User: The target is a Corynebacterium protein annotated as containing a methylated-DNA-[protein]-cysteine S-methyltransferase DNA binding domain: MGTDCSQHVPLSDLTERVLADVDTIPSGAVTTYGDIARRVGCGARHVGSIMRRYGALTAWWRVVRADGTLAVADRAIEHWDRENIAHNGKRVDLSQCYYQP

The starting design is an 84-residue minibinder: NEREIREFLKKLRKAIRALETLYLLKKERPGSKKIRRELKKAMKTFEKYYKYAKEQANKGDKDMKIIMPIIEEMMEIIKRLLSQ

The two are predicted to dock like this:
């Protein structure tokens, strides 16, 4: 088979590469949409779209904007607290938990 | 509990990726009995995963509530492929 099925089934090859990249982030560490984009070779807006639709299939609370914010931060607080990710309820402190593979 | 959910999500994504492969194979060989058999097995797998996700959602897991419609979409894709 050599056909890319990305346009006809929701979990495209690119989508899985993004979600699998998030799987590599250990508990207590966070990354940014831009860093995922650089690692997988796509645009940061595309990573954002994938995470909005399919982020529940991975550790979505470990992916934040470059300034440490997350649109659904209120839902992430329980996860952040459990993993000892430093935050102020709105923004993650990237200086303490930034994922450096 | 968290380890169990993490393992479930890995299995679910693996099943979704296998469905992508079956989708392409079905378009290439629409009359294949082997592909039809694999689609039926995939349906049973997604039905099992849906049941698990629903149990976790009923226990208050908010992420599982978001996952259930994703699984429903996979089962609908299989249903359409089996009807062809």

Where do they meet?

Model: Binder helices 1 and 3 cover a hydrophobic patch formed by target Val9, Pro10, Leu11, Ala56 and Leu57. Around it, binder Arg13 and Arg17 pair with acidic target residues, binder Glu73 pairs with target Arg53, and binder Asp63 hydrogen-bonds to target Trp60 and His79. All structures and binding effects here are predicted by computation, not measured in a laboratory.

User: The first trial mutates the binder with p.Ile67Val. What happens?

Model: Ile67, in helix 3, rests against target Ala56 and Leu57. The mutation ranks better and becomes the running best. Valine keeps the same partners, while binder Glu2 stops leaning on target Arg82. The contacts do not explain the gain, though a smaller side chain may fit more comfortably.

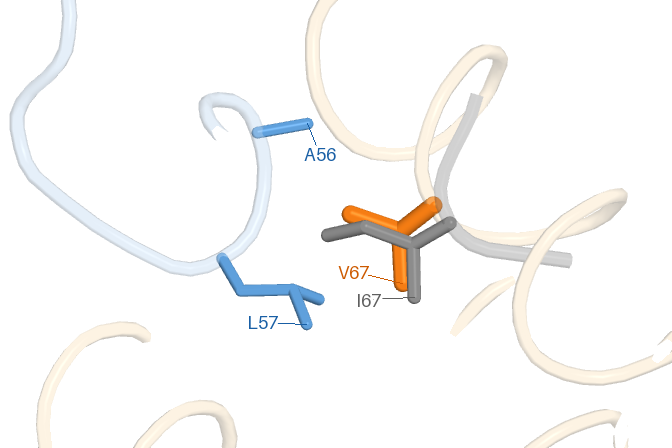
Binder p.Ile67Val beside target Ala56 and Leu57, with the old side chain gray, the new one orange and target residues blue. These views use one predicted model apiece and draw its polar contacts as dashes; a bond that most other predictions lack is treated as absent in the text.

User: What about p.Lys10Tyr?

Model: Lys10, in helix 1, only grazes target Asp23. The variant is a poorer predicted binder. Tyrosine finds no lasting partner, and losing a positive charge near an acidic surface may be the cost.

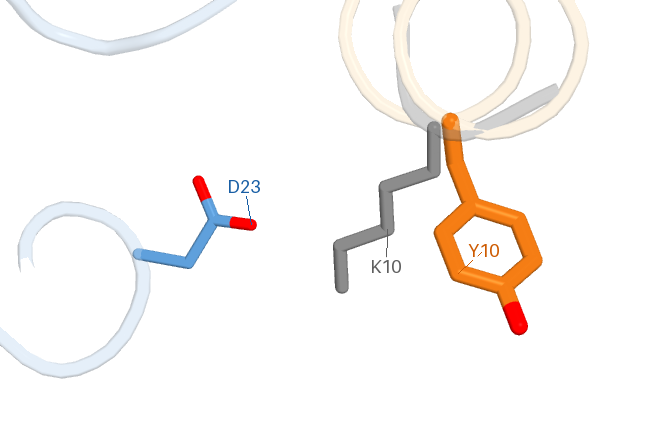
Binder p.Lys10Tyr near target Asp23.

User: And p.Tyr23Phe?

Model: Tyr23, in helix 1, lies against target His8 and Val9. Removing its hydroxyl is predicted to be neutral, so tyrosine stays. Phenylalanine merely brushes His8, but binder Glu20 gains a hydrogen bond to the backbone of target Ser12, which may compensate.

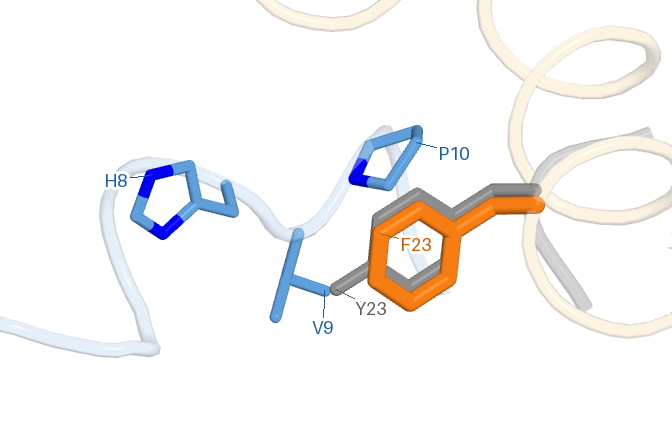
Binder p.Tyr23Phe with target His8, Val9 and Pro10.

User: How does p.Arg13Asp fare?

Model: Arg13, in helix 1, forms salt bridges with target Glu16 and Asp23, lies along target Leu19 and Leu57, and hydrogen-bonds to the Leu57 backbone. The variant ranks far worse. It cannot be placed reliably on the target, so its contacts are unknown. A short, negative side chain probably forfeits those bonds and repels the acidic partners.

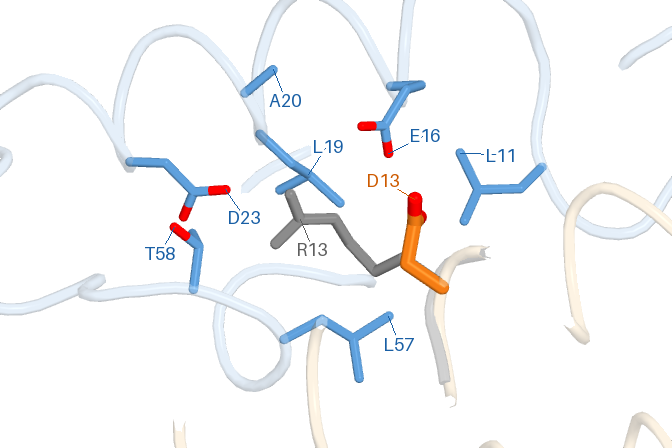
Binder p.Arg13Asp, overlaid on the earlier design's pose, with target Glu16, Leu19, Asp23 and Leu57.

User: What does p.Ile66Gln do?

Model: Ile66, in helix 3, touches target Ala56. The ranking hardly moves. Glutamine only skims target Ala56 and Arg75, suggesting that the hydrophobic contact here contributes little.

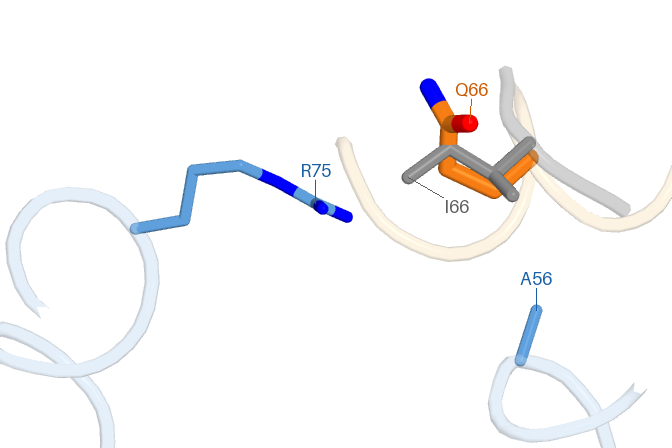
Binder p.Ile66Gln near target Ala56 and Arg75.

User: What about p.Arg13Lys?

Model: The arginine links target Glu16, Asp23, Leu19 and Leu57. Lysine is predicted to bind worse. It holds on to Asp23 and Leu57 but loses Glu16 and Leu19, and binder Arg17 loses its salt bridge to target Asp13. Positive charge alone seems insufficient: arginine's broad guanidinium group can probably span partners that lysine's amine cannot.

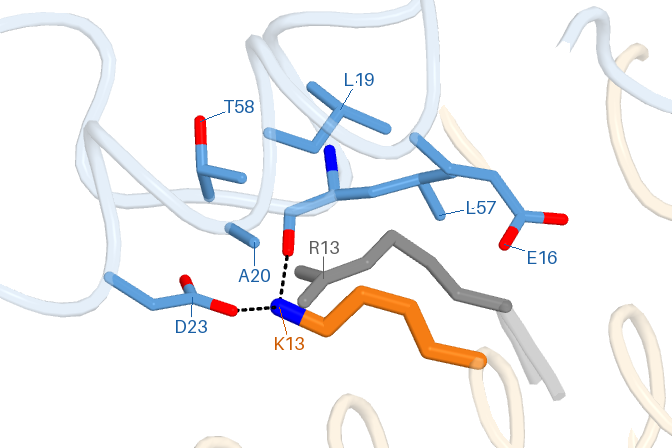
Binder p.Arg13Lys with target Glu16, Leu19, Asp23 and Leu57.

User: And p.Glu20Ser?

Model: Glu20, in helix 1, sits against target Val9. This trial ranks about the same. Serine hydrogen-bonds to the backbone of target Leu11, and packing grows around target Val9 and Pro10. However, binder Arg13 loses its backbone hydrogen bond and binder Arg17 its salt bridge, so gains and losses may cancel.

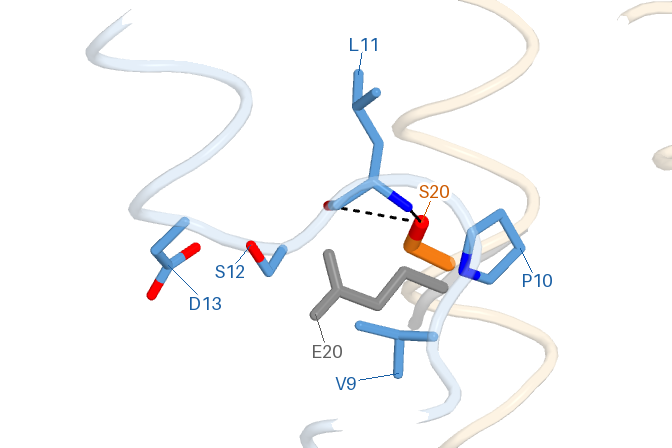
Binder p.Glu20Ser beside target Val9, Pro10 and Leu11.

User: How does p.Ile66Met compare?

Model: The isoleucine's partner is target Ala56. Methionine is expected neither to help nor to hurt. It keeps Ala56 and reaches target Trp60, while binder Tyr23 slips off target Val9. As with glutamine, the position appears tolerant.

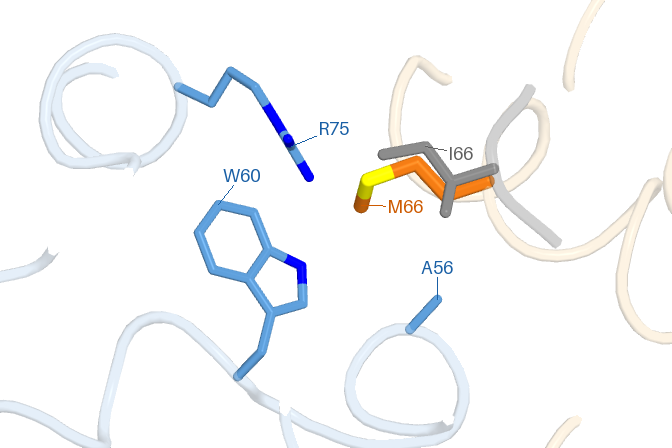
Binder p.Ile66Met with target Ala56, Trp60 and Arg75.

User: What happens with p.Lys62Ile?

Model: In the running best, Lys62 of helix 3 forms a salt bridge with target Glu78. The mutation is predicted to be strongly deleterious. Isoleucine makes no persistent contact with the target. Losing the charge pair may contribute, but that bridge is not seen in every model containing Lys62, so it may not explain the whole drop.

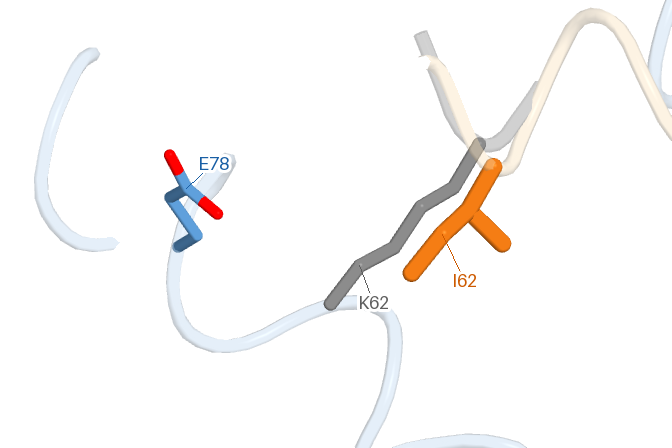
Binder p.Lys62Ile near target Glu78.

User: And p.Ile16Met?

Model: Ile16, in helix 1, contacts target Leu11. The variant is a better predicted binder, and the mutation joins p.Ile67Val in the running best. Methionine keeps Leu11 and adds target Tyr54 and Leu57, although binder Tyr23 loses target Val9. The longer, flexible chain likely fills the hydrophobic patch more completely.

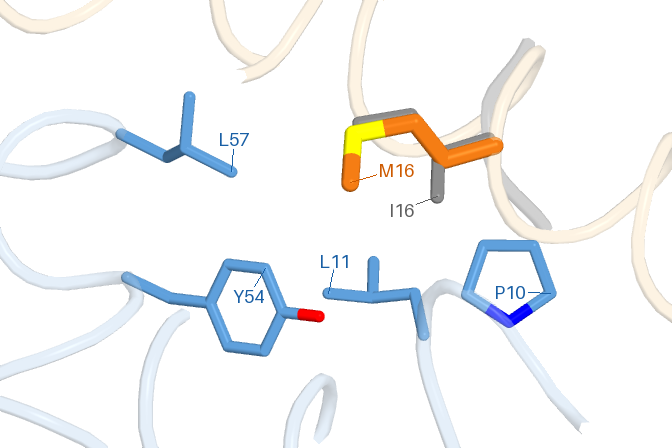
Binder p.Ile16Met among target Pro10, Leu11, Tyr54 and Leu57.

User: What does p.Lys27Tyr change?

Model: Lys27, in helix 1, has no regular partner on the target. Predicted binding is essentially unchanged. Tyrosine finds none either, presumably because the position lies outside the interface.

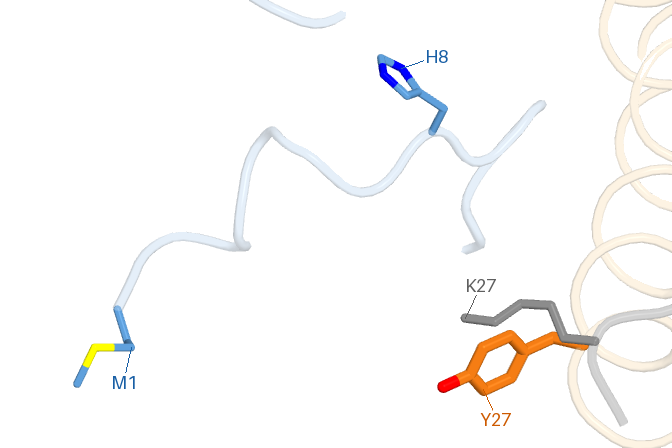
Binder p.Lys27Tyr with target Met1 and His8.

User: How about p.Met16Phe?

Model: Met16 nestles against target Leu11, Tyr54 and Leu57. Phenylalanine ranks worse, so methionine stays. The ring keeps Leu11 and Tyr54 but misses Leu57, and binder Asp63 loses a salt bridge to target Arg75. Since isoleucine also misses Leu57, flexible reach seems to matter more than bulk.

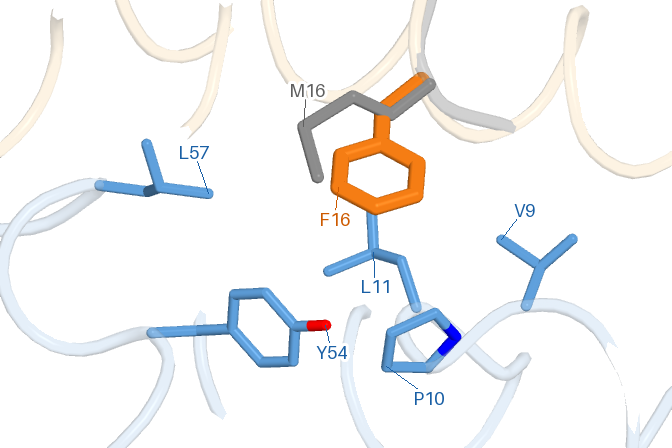
Binder p.Met16Phe among target Leu11, Tyr54 and Leu57.

User: And p.Lys27Thr?

Model: The lysine stands clear of the target. This mutation is predicted to be neutral. Threonine also stays clear. The bridge from binder Asp63 to target Arg75 disappears here too, which suggests it is dispensable.

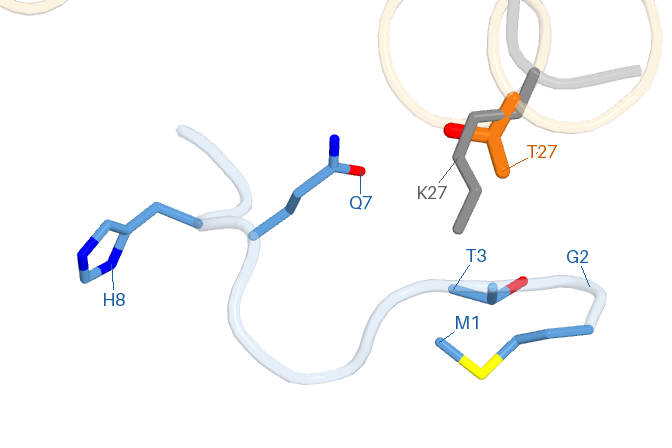
Binder p.Lys27Thr with target Met1, Gln7 and His8.

User: What comes of p.Val67Phe?

Model: Val67 sits on target Ala56 and Leu57. Phenylalanine is predicted to bind far worse. It touches the same residues, while target Leu11 loses contact with binder Arg13 and gains it with binder Glu20. A large ring in a tight space may shift the binder, which would fit valine outranking isoleucine.

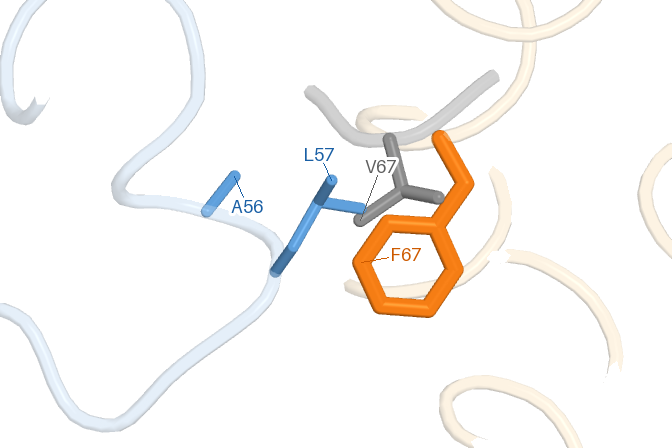
Binder p.Val67Phe beside target Ala56 and Leu57.

User: What about p.Leu24Glu?

Model: Leu24, in helix 1, makes no sustained target contact in the running best. The variant ranks about level with it. Glutamate does not engage the target either, which probably explains why the added charge is tolerated.

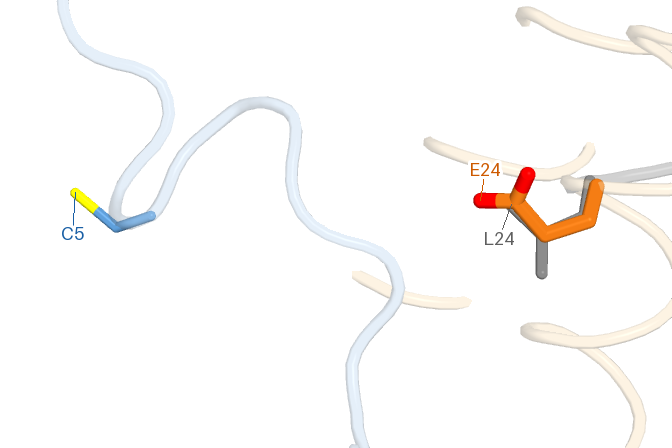
Binder p.Leu24Glu with target Cys5.

User: How does p.Arg17Asp fare?

Model: Arg17, in helix 1, forms a salt bridge with target Asp13, lies against target Leu11 and Glu16, and hydrogen-bonds to the Leu11 backbone. The mutation is expected to hurt. Aspartate retains only a glancing contact with Leu11, from which binder Arg13 also parts. It is likely too short, and its charge ill suited to these acidic neighbors.

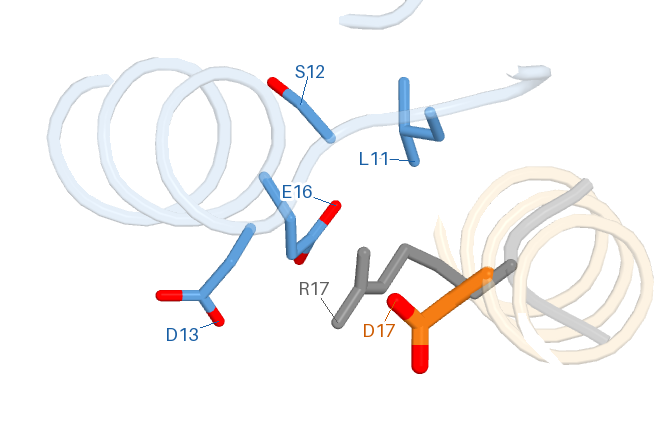
Binder p.Arg17Asp near target Leu11, Asp13 and Glu16.

User: And p.Arg6Lys?

Model: Arg6, in helix 1, hydrogen-bonds to the backbone of target Asp23 and sits near the like charge of target Arg62. The swap is predicted to make little difference. Lysine keeps the hydrogen bond without the close approach to Arg62, so either basic residue seems to serve.

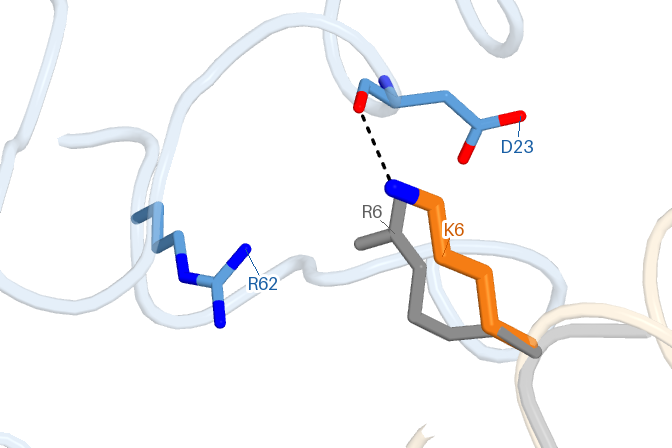
Binder p.Arg6Lys with target Asp23 and Arg62.

User: Which design ranks best overall?

Model: The one carrying p.Ile16Met + p.Ile67Val, which ranks far better than the start and has a confidently predicted interface: NEREIREFLKKLRKAMRALETLYLLKKERPGSKKIRRELKKAMKTFEKYYKYAKEQANKGDKDMKIVMPIIEEMMEIIKRLLSQ

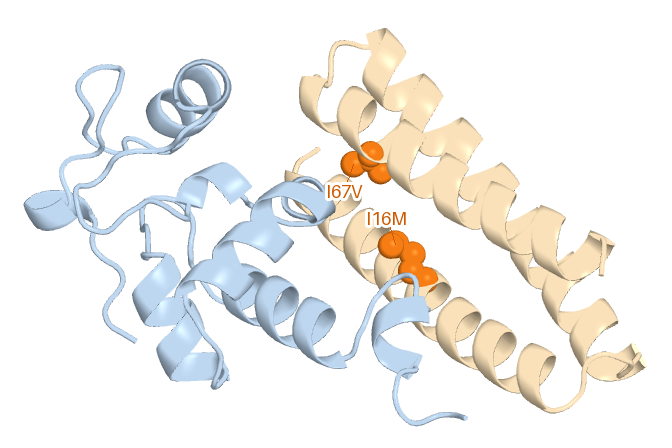
The final complex, with the target pale blue, the binder pale orange and binder Met16 and Val67 as orange spheres.

User: What does this target want from a binder?

Model: The predictions favor a hydrophobic center whose side chains are sized to fit. That means flexible methionine at binder position 16, reaching target Leu11, Tyr54 and Leu57, and small valine at 67, against target Ala56 and Leu57.

Around that center, they favor positive charges facing the target's acidic residues: arginine at binder position 13 for target Glu16 and Asp23, arginine at 17 for target Asp13, and lysine at 62, possibly for target Glu78. Lysine is also preferred to tyrosine at 10. Binder Leu9, Asp63, Ile70, Glu73 and Met74 contact the target too, but no trial tests them, while positions 6, 20, 23, 24, 27 and 66 accept the mutations tried without gain.

The predictions argue against phenylalanine at 16 and especially at 67, aspartate at 13 or 17, and isoleucine at 62. At position 13, even lysine falls short of arginine.